Side-chain swaps in an antibody Fv designed against a SpoVG family protein

Target, a SpoVG family protein from Massilimicrobiota (possibly a single domain of it): MIDTIKITKVYHGGSLKASATLTIGGVLALHDIKIIEKENGYFIAMPSQLIKGEYRDIYHPISAPARQVFENLLLRCVEDLMQSQESSLFYQCQNTNIPFLDLTYDDFQIVNQS

Starting Fv: VH: QVQLQESGPGLVKPSETLSLTCTVSGGSISSGVNDWGWIRQPPGKGLEWIGSIYYRGNTNYNPSLKSRVTISVDTSKNQFSLKMNSMTAADTAVYYCARLELVILPGRPSKLTRNFDYWGQGTLVTVSS VL: QSALTQPPSVSGAPGQRVAISCTGSSANIIKKVPIHWYQQLPRTAPKLLIYGNNQRPSGVPDRFSGSQSGTSASLVITGLQPEDEADYFCQSYFRSTRQVVFGTGTKVTVL

Here is the predicted structure of the unmutated complex.
């Protein structure tokens, strides 16, 4: 279950337009998820490491349905970010009892970080 | 289920300003990445996109109408509005409000597009002396 | 602003197949952007019929299908029914400029 999402604009990063951090189950933070613009869309790159000349994900969704949940959330968050004047947005899940595969963007609200 | 309803005068004099309001119910105007749009259709003719607004205030307009169109949003009333200046007989049309939803098409990269998934019933605006 | 051109009208007998084309001002427009389709029954608001070239929303009969090939997108109605008599519009969205463009519209007549 994802508790919070922070998404931040990357200035001067070329095709890298934003990065994201999630908190999971109230116990883990997943940093450095990259949002990369290509043509008419975005590619989400999970945290990765350079191994033998190739980047390999070190954290990633392990099923197609799980990947779809991450992509549906993050691509909507990046669309909000790109339409806003702010350099970052912070989201909080409003219901802690939603199973991960049932999470949608509508379960989250943008919160003020003061 | 999201519903949209146009309101405003059905008759406008030439050179005056059209003012329409769209009331959204069954959902929040501020609860998503959706934009909120205005479209018009002259009697017997095709659809023309006028413009759209994101609930935080960002607007996009049809370039051919941009000089005389203003779209605004009032999140406390769950409404968005259209003002169009300098109305003429050529502006007589049915005016629709609609939700411009974000659609994600899976792929590498995933493609982002938008369509209108919920429409108001439309309101006829006649420009007559 | 790019135009999306449709034939003004098409017709068919009940049970037949009709196809409606949607052509951009250049082939690159059709290849690069997804096309959506709307049905407008007489004196009603448009209704989303097909999105993303070929996806049917819940409740749309499977006799409606869409495709994109080369220079055009196409809406196909098989097993034509009297209630399919309506106007049909294609629509594109240009993400970089956040612009919406509708096609010129096609009247489908059921003979």
């Amino acid at each position: 279950m994802i508790d919070t999402i922070k998404i931040t604009k990357v200035y001067h990063g070329g095709s890298l337009k934003a990065s994201a951090t999630l908190t999971i189950g109230g116990v883990l933070a997943l940093h450095d998820i990259k949002i990369i613009e290509k043509e008419n869309g975005y590619f989400i790159a999970m945290p990765s490491q350079l191994i033998k000349g190739e980047y390999r994900d070190i954290y990633h969704p392990i099923s197609a349905p799980a990947r779809q949940v991450f992509e549906n959330l993050l691509l909507r968050c990046v669309e909000d970010l790109m339409q806003s004047q702010e350099s970052s947005l912070f989201y909080q899940c409003q219901n802690t009892n939603i199973p991960f595969l049932d999470l949608t963007y509508d379960d989250f609200q943008i919160v003020n970080q003061s | 289920q999201v519903q949209l309803q146009e309101s405003g005068p059905g008759l406008v004099k030439p050179s005056e300003t059209l003012s329409l309001t769209c009331t959204v119910s069954g959902g929040s105007i501020s609860s998503g990445v959706n934009d909120w749009g205005w479209i018009r259709q002259p009697p017997g003719k095709g659809l023309e996109w006028i413009g759209s607004i994101y609930y935080r205030g960002n607007t996009n307009y049809n370039p051919s109408l941009k000089s005389r169109v203003t779209i605004s949003v009032d999140t406390s009333k769950n409404q968005f509005s259209l003002k169009m200046n300098s109305m003429t007989a050529a502006d007589t049309a049915v005016y629709y409000c609609a939700r411009l939803e974000l659609v994600i098409l899976p792929g590498r990269p995933s493609k982002l597009t938008r369509n209108f998934d919920y429409w108001g019933q439309g309101t006829l605006v006649t420009v007559s002396s | 602003q790019s135009a999306l051109t449709q034939p003004p009208s098409v017709s068919g007998a009940p049970g037949q197949r009709v196809a409606i084309s949607c052509t951009g001002s250049s082939a690159n427009i059709i290849k690069k952007v997804p096309i959506h389709w709307y049905q407008q029954l007489p004196r009603t608001a448009p209704k989303l019929l097909i999105y993303g070239n070929n996806q049917r929303p819940s409740g749309v009969p499977d006799r409606f299908s869409g495709s994109q090939s080369g220079t055009s997108a196409s809406l196909v109605i098989t097993g034509l029914q009297p209630e399919d008599e309506a106007d049909y519009f294609c629509q594109s969205y240009f993400r970089s400029t956040r612009q919406v463009v509708f096609g010129t519209g096609t009247k489908v007549t059921v003979l």

The site combined a helical face of the target, bearing Glu71, Leu75, Arg76, Glu79, Asp80, Gln83 and Tyr105, with a strand-and-loop segment running from Glu37 to Phe43. Heavy-chain CDR-H1 and CDR-H2 addressed the helical face, while CDR-H3 spanned both regions with support from the light chain. Residues are numbered sequentially along each chain, without an antibody numbering scheme. All structures and binding outcomes described here came from computational prediction, and none was measured. Each variant was made from, and compared with, the best design to that point, called the baseline.

The first variant changed heavy-chain lysine 111 to arginine and light-chain arginine 98 to tyrosine. Predicted binding fell sharply against the baseline. Lys111 had only grazed target Asn40 and Gly41, and Arg98 had rested against target Gln83. The variant could not be placed reliably on the target, so its contacts were unknown and neither swap could be singled out.

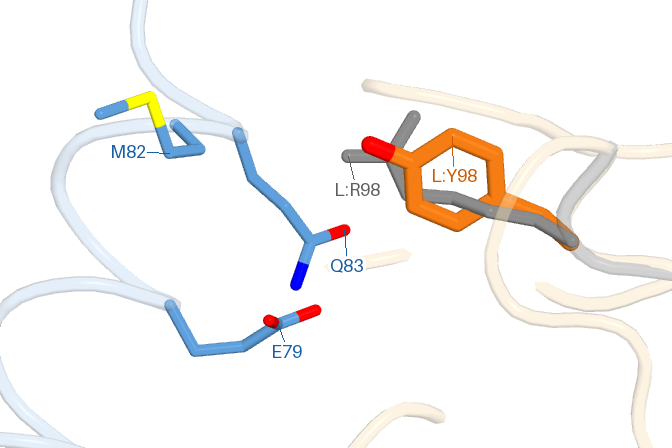
Light-chain arginine 98 to tyrosine, overlaid on the baseline pose near target Glu79, Met82 and Gln83, with the old side chain gray, the new one orange and target residues blue. Each close-up shows one of several predicted models, with close polar atoms joined by dashes; the description keeps to bonds found in a majority of the models.

Heavy-chain isoleucine 104 to valine, with heavy-chain proline 109 to phenylalanine, appeared in the model to impair binding severely. Ile104 had lain against target Leu75 and Arg76, and Pro109 against target Lys38. No dependable complex emerged. Valine offers less nonpolar surface, and replacing proline frees the backbone, so either could have unsettled CDR-H3.

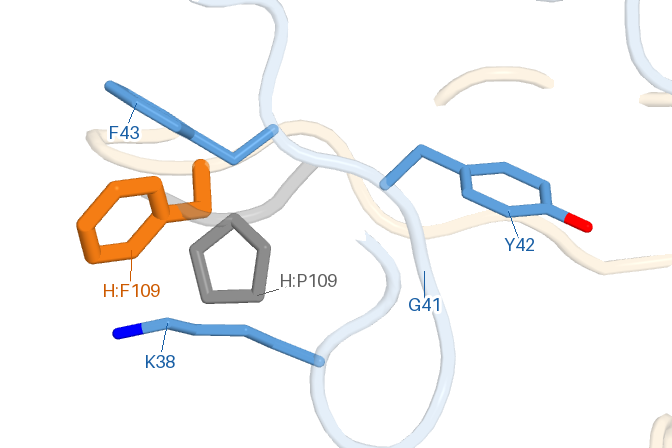
Heavy-chain proline 109 to phenylalanine, overlaid on the baseline pose near target Lys38, Tyr42 and Phe43.

For heavy-chain valine 33 to tyrosine with heavy-chain leucine 112 to threonine, the computed verdict was greatly reduced binding. Val33 had nestled against target Arg76 and Tyr105. Leu112 had contacted target Tyr42 and formed a backbone-to-backbone hydrogen bond with target Asn40. The variant's position was uncertain, perhaps through crowding by tyrosine or loss of nonpolar contact with threonine.

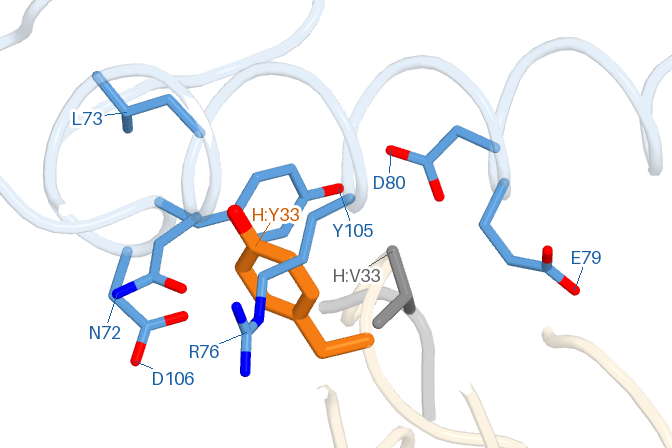
Heavy-chain valine 33 to tyrosine, overlaid on the baseline pose near target Arg76, Glu79, Asp80 and Tyr105.

The variant with heavy-chain isoleucine 104 to tyrosine was predicted to be a much weaker binder than the baseline. This swap alone left the model without a credible docking arrangement. Together with the earlier valine variant, it suggested that the surface of target Leu75 and Arg76 suits an aliphatic side chain of isoleucine's size, although only tyrosine was tested in isolation.

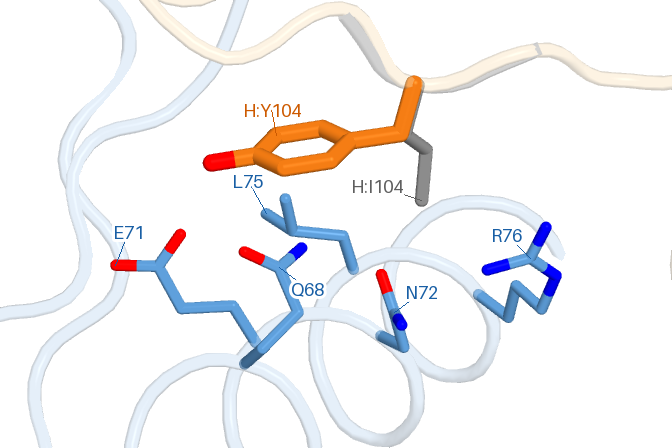
Heavy-chain isoleucine 104 to tyrosine, overlaid on the baseline pose near target Asn72, Leu75 and Arg76.

Heavy-chain asparagine 58 to lysine was predicted to enhance binding. Asn58 had hydrogen-bonded to the backbone of target Gln83, whereas Lys58 merely brushed that residue. Elsewhere, light-chain Arg95 gained a salt bridge to target Glu79. The local contacts did not explain the gain, but added positive charge near an acidic surface, or a small shift in the pose, may have contributed. This variant became the baseline.

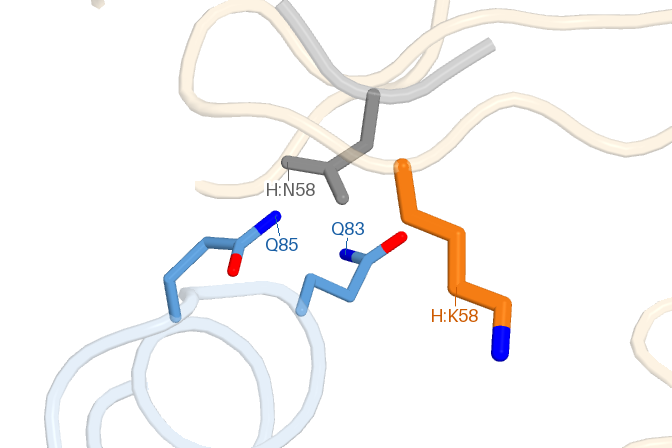
Heavy-chain asparagine 58 to lysine, beside target Gln83 and Gln85.

With light-chain valine 33 to leucine and light-chain arginine 98 to lysine, predicted binding went down. Both valine and leucine made only marginal contact with target Asn40. Arg98, which in this baseline formed a salt bridge with target Glu79, had also leaned on target Gln83. Lys98 kept the bridge but lost the Gln83 contact. That loss may have mattered, though the effects of the two swaps could not be separated.

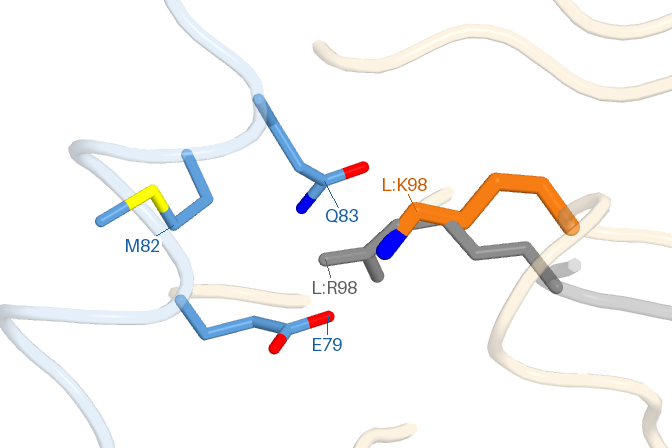
Light-chain arginine 98 to lysine, beside target Glu79, Met82 and Gln83.

Light-chain arginine 95 to aspartate, with light-chain arginine 98 to tyrosine, appeared to weaken modelled binding drastically. Arg95 had formed salt bridges with target Glu37 and Glu79, and had both hydrogen-bonded to and lain against target Tyr42. Arg98 had contacted target Glu79 and Gln83. No trustworthy pose remained. Removing both positive charges and placing a carboxylate near the glutamates plausibly turned attraction into repulsion.

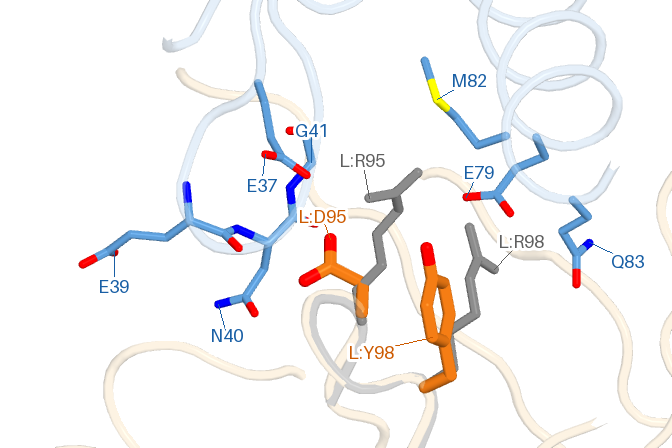
Light-chain arginine 95 to aspartate and arginine 98 to tyrosine, overlaid on the baseline pose near target Glu37, Asn40, Glu79 and Gln83.

The predicted verdict on heavy-chain glycine 32 to alanine with heavy-chain valine 33 to tyrosine was a large loss of binding. Gly32 had skimmed target Asp80, Tyr105 and Asp106, next to the contact of Val33 with target Arg76 and Tyr105. The complex was poorly defined. Both swaps added bulk where CDR-H1 ran close to the target and may have had little room.

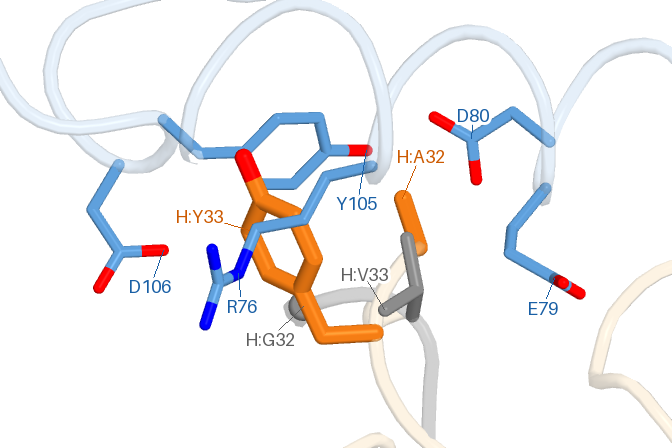
Heavy-chain glycine 32 to alanine and valine 33 to tyrosine, overlaid on the baseline pose near target Arg76, Asp80, Tyr105 and Asp106.

The variant carrying heavy-chain valine 33 to leucine and heavy-chain lysine 58 to arginine was computed to bind far more weakly than the baseline. It had no reliable placement. Arginine preserved the charge of Lys58, which had only brushed target Gln83, so a poor fit of leucine against target Arg76 and Tyr105 was a reasonable but unproven explanation.

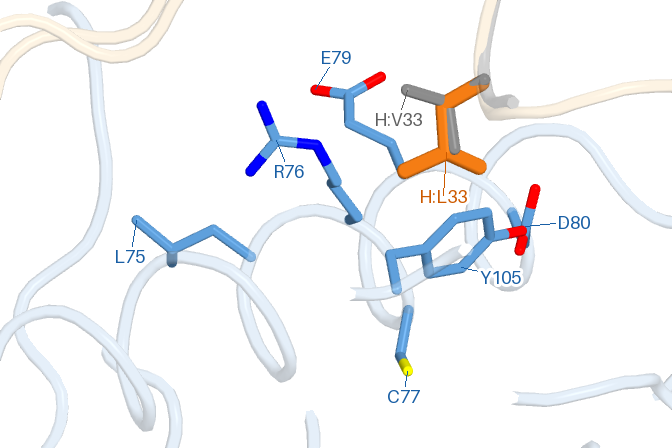
Heavy-chain valine 33 to leucine, overlaid on the baseline pose near target Arg76, Glu79, Asp80 and Tyr105.

Heavy-chain glycine 32 to leucine, with heavy-chain arginine 56 to valine, was predicted to reduce binding greatly. Arg56 had formed a salt bridge with target Glu86 and rested on target Ile110. Valine could not supply that charge or reach, and leucine added bulk where Gly32 passed target Asp80, Tyr105 and Asp106. Either might explain why the model settled on no convincing complex.

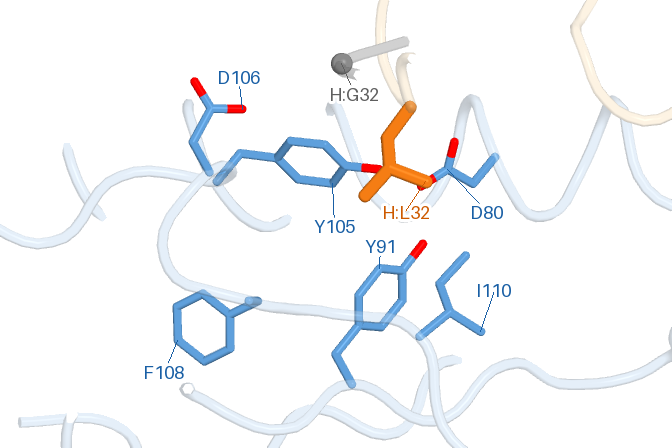
Heavy-chain glycine 32 to leucine, overlaid on the baseline pose near target Asp80, Tyr105 and Asp106.

With heavy-chain valine 33 to isoleucine and heavy-chain proline 106 to arginine, expected binding dropped steeply. The pose was again uncertain. Pro106 had made no consistent target contact but may have shaped CDR-H3. Every larger replacement for Val33 had fared badly, consistent with a tight fit against target Arg76 and Tyr105, although each had come with a second swap.

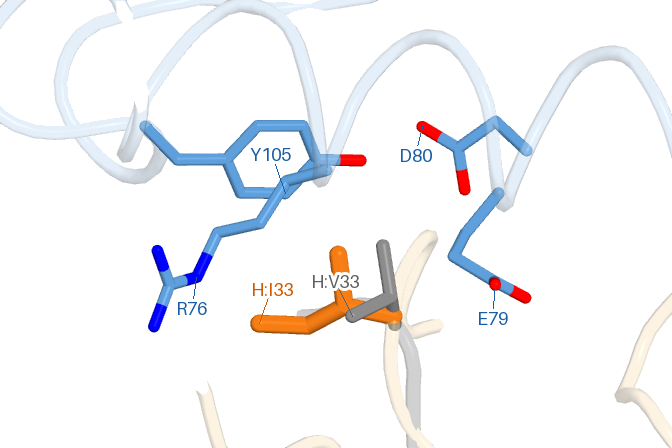
Heavy-chain valine 33 to isoleucine, overlaid on the baseline pose near target Arg76, Glu79, Asp80 and Tyr105.

Heavy-chain aspartate 35 to asparagine, with light-chain lysine 32 to alanine, appeared to improve predicted binding. Asn35 kept the hydrogen bond that Asp35 had made to target Gln83. Ala32 gave up the lysine's salt bridge to target Glu39 but retained a backbone hydrogen bond to target Asn40. Removing a negative charge near the acidic helix may have helped, and the lost bridge was evidently dispensable in this pairing. Both swaps were carried forward into the baseline.

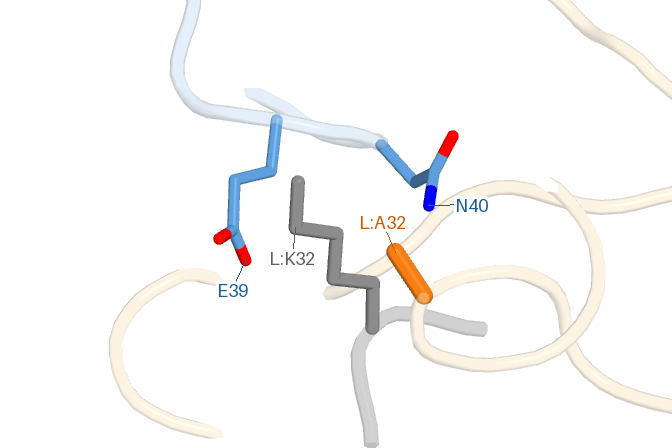
Light-chain lysine 32 to alanine, beside target Glu39 and Asn40.

For light-chain phenylalanine 94 to histidine with light-chain arginine 98 to tyrosine, the modelled verdict was improved binding. Neither Phe94 nor His94 contacted the target consistently. Tyr98 lost the arginine's contacts with target Glu79 and Gln83 and only grazed target Met82. Elsewhere, heavy-chain Gly32 gained a backbone hydrogen bond to target Asp106, while heavy-chain Arg56 moved its salt bridge from target Glu86 to Asp80 and settled against Ser84. The benefit may therefore have come from a reseating of the Fv. Tyr98 had appeared in two much poorer variants, so its effect depended on context or their other swaps were responsible. Both changes entered the baseline.

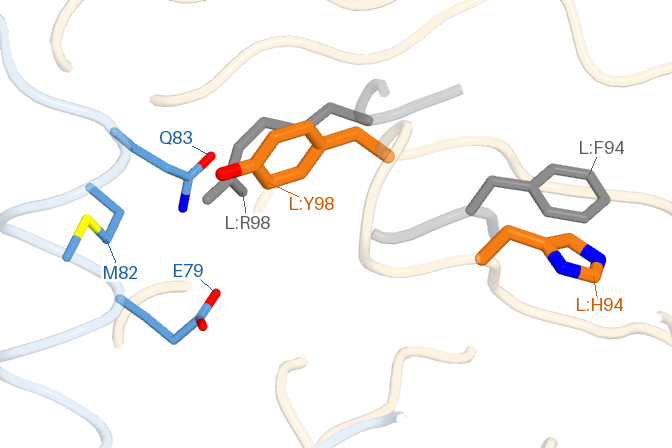
Light-chain arginine 98 to tyrosine and phenylalanine 94 to histidine, with target Glu79, Met82 and Gln83.

The variant with light-chain arginine 95 to leucine was predicted to be a weaker binder than the baseline. Leu95 lay against target Asn40, Gly41 and Tyr42 and made a backbone hydrogen bond to Asn40, but the salt bridges to target Glu37 and Glu79 and the hydrogen bond to Tyr42 were gone. Heavy-chain Pro109 gained contact with target Tyr42, while the newly acquired contacts of heavy-chain Gly32 and Arg56 disappeared. As with aspartate, the result suggested that positive charge here helped anchor the Fv.

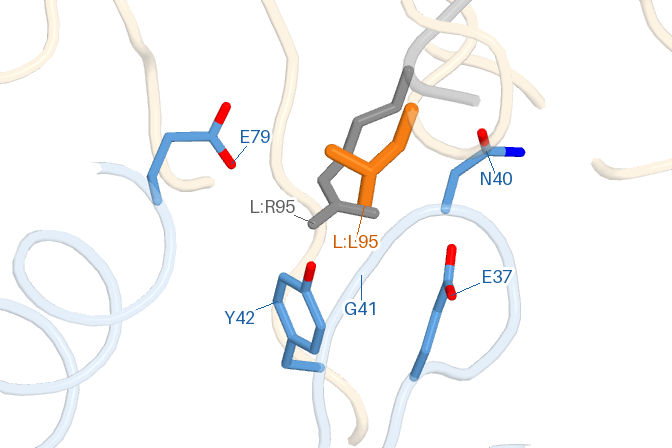
Light-chain arginine 95 to leucine, beside target Glu37, Asn40, Tyr42 and Glu79.

The best design overall combined heavy-chain Asn35 and Lys58 with light-chain Ala32, His94 and Tyr98. It was predicted to bind far better than the starting Fv, with a confidently modelled interface.

Final Fv: VH: QVQLQESGPGLVKPSETLSLTCTVSGGSISSGVNNWGWIRQPPGKGLEWIGSIYYRGKTNYNPSLKSRVTISVDTSKNQFSLKMNSMTAADTAVYYCARLELVILPGRPSKLTRNFDYWGQGTLVTVSS VL: QSALTQPPSVSGAPGQRVAISCTGSSANIIKAVPIHWYQQLPRTAPKLLIYGNNQRPSGVPDRFSGSQSGTSASLVITGLQPEDEADYFCQSYHRSTYQVVFGTGTKVTVL

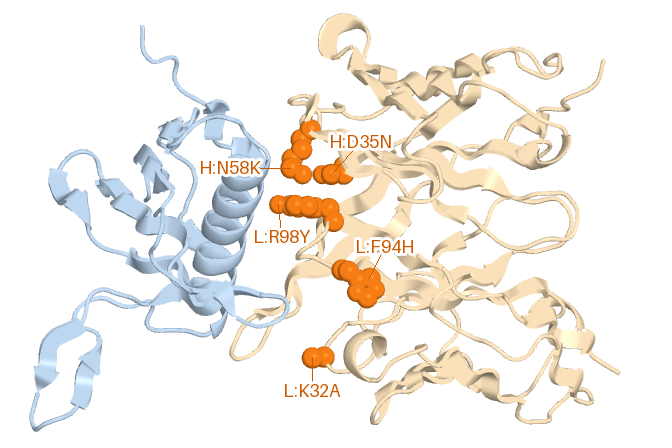
The whole final complex, with the target pale blue, the binder pale orange and side chains that differ from the start shown as orange spheres.

Overall, the predictions favored positive charge facing the target's acidic residues: light-chain Arg95 at Glu37 and Glu79, heavy-chain Arg114 at Glu79, and heavy-chain Arg56 at Asp80. They favored aliphatic side chains at heavy-chain Val33, Leu102 and Ile104 around target Arg76, with a small Gly32 alongside. Target Gln83 was met by heavy-chain Asn35, Tyr54 and Lys58, and the target's strand and loop by backbone hydrogen bonds from heavy-chain Ser110 and Leu112 and light-chain Ala32. Several of these roles rested on modelled contacts alone. The clearest changes to avoid were tyrosine at heavy-chain position 104 and loss of the light-chain arginine at 95. Added bulk at heavy-chain positions 32 and 33 and replacement of the CDR-H3 prolines were also disfavored, though only on the evidence of paired swaps.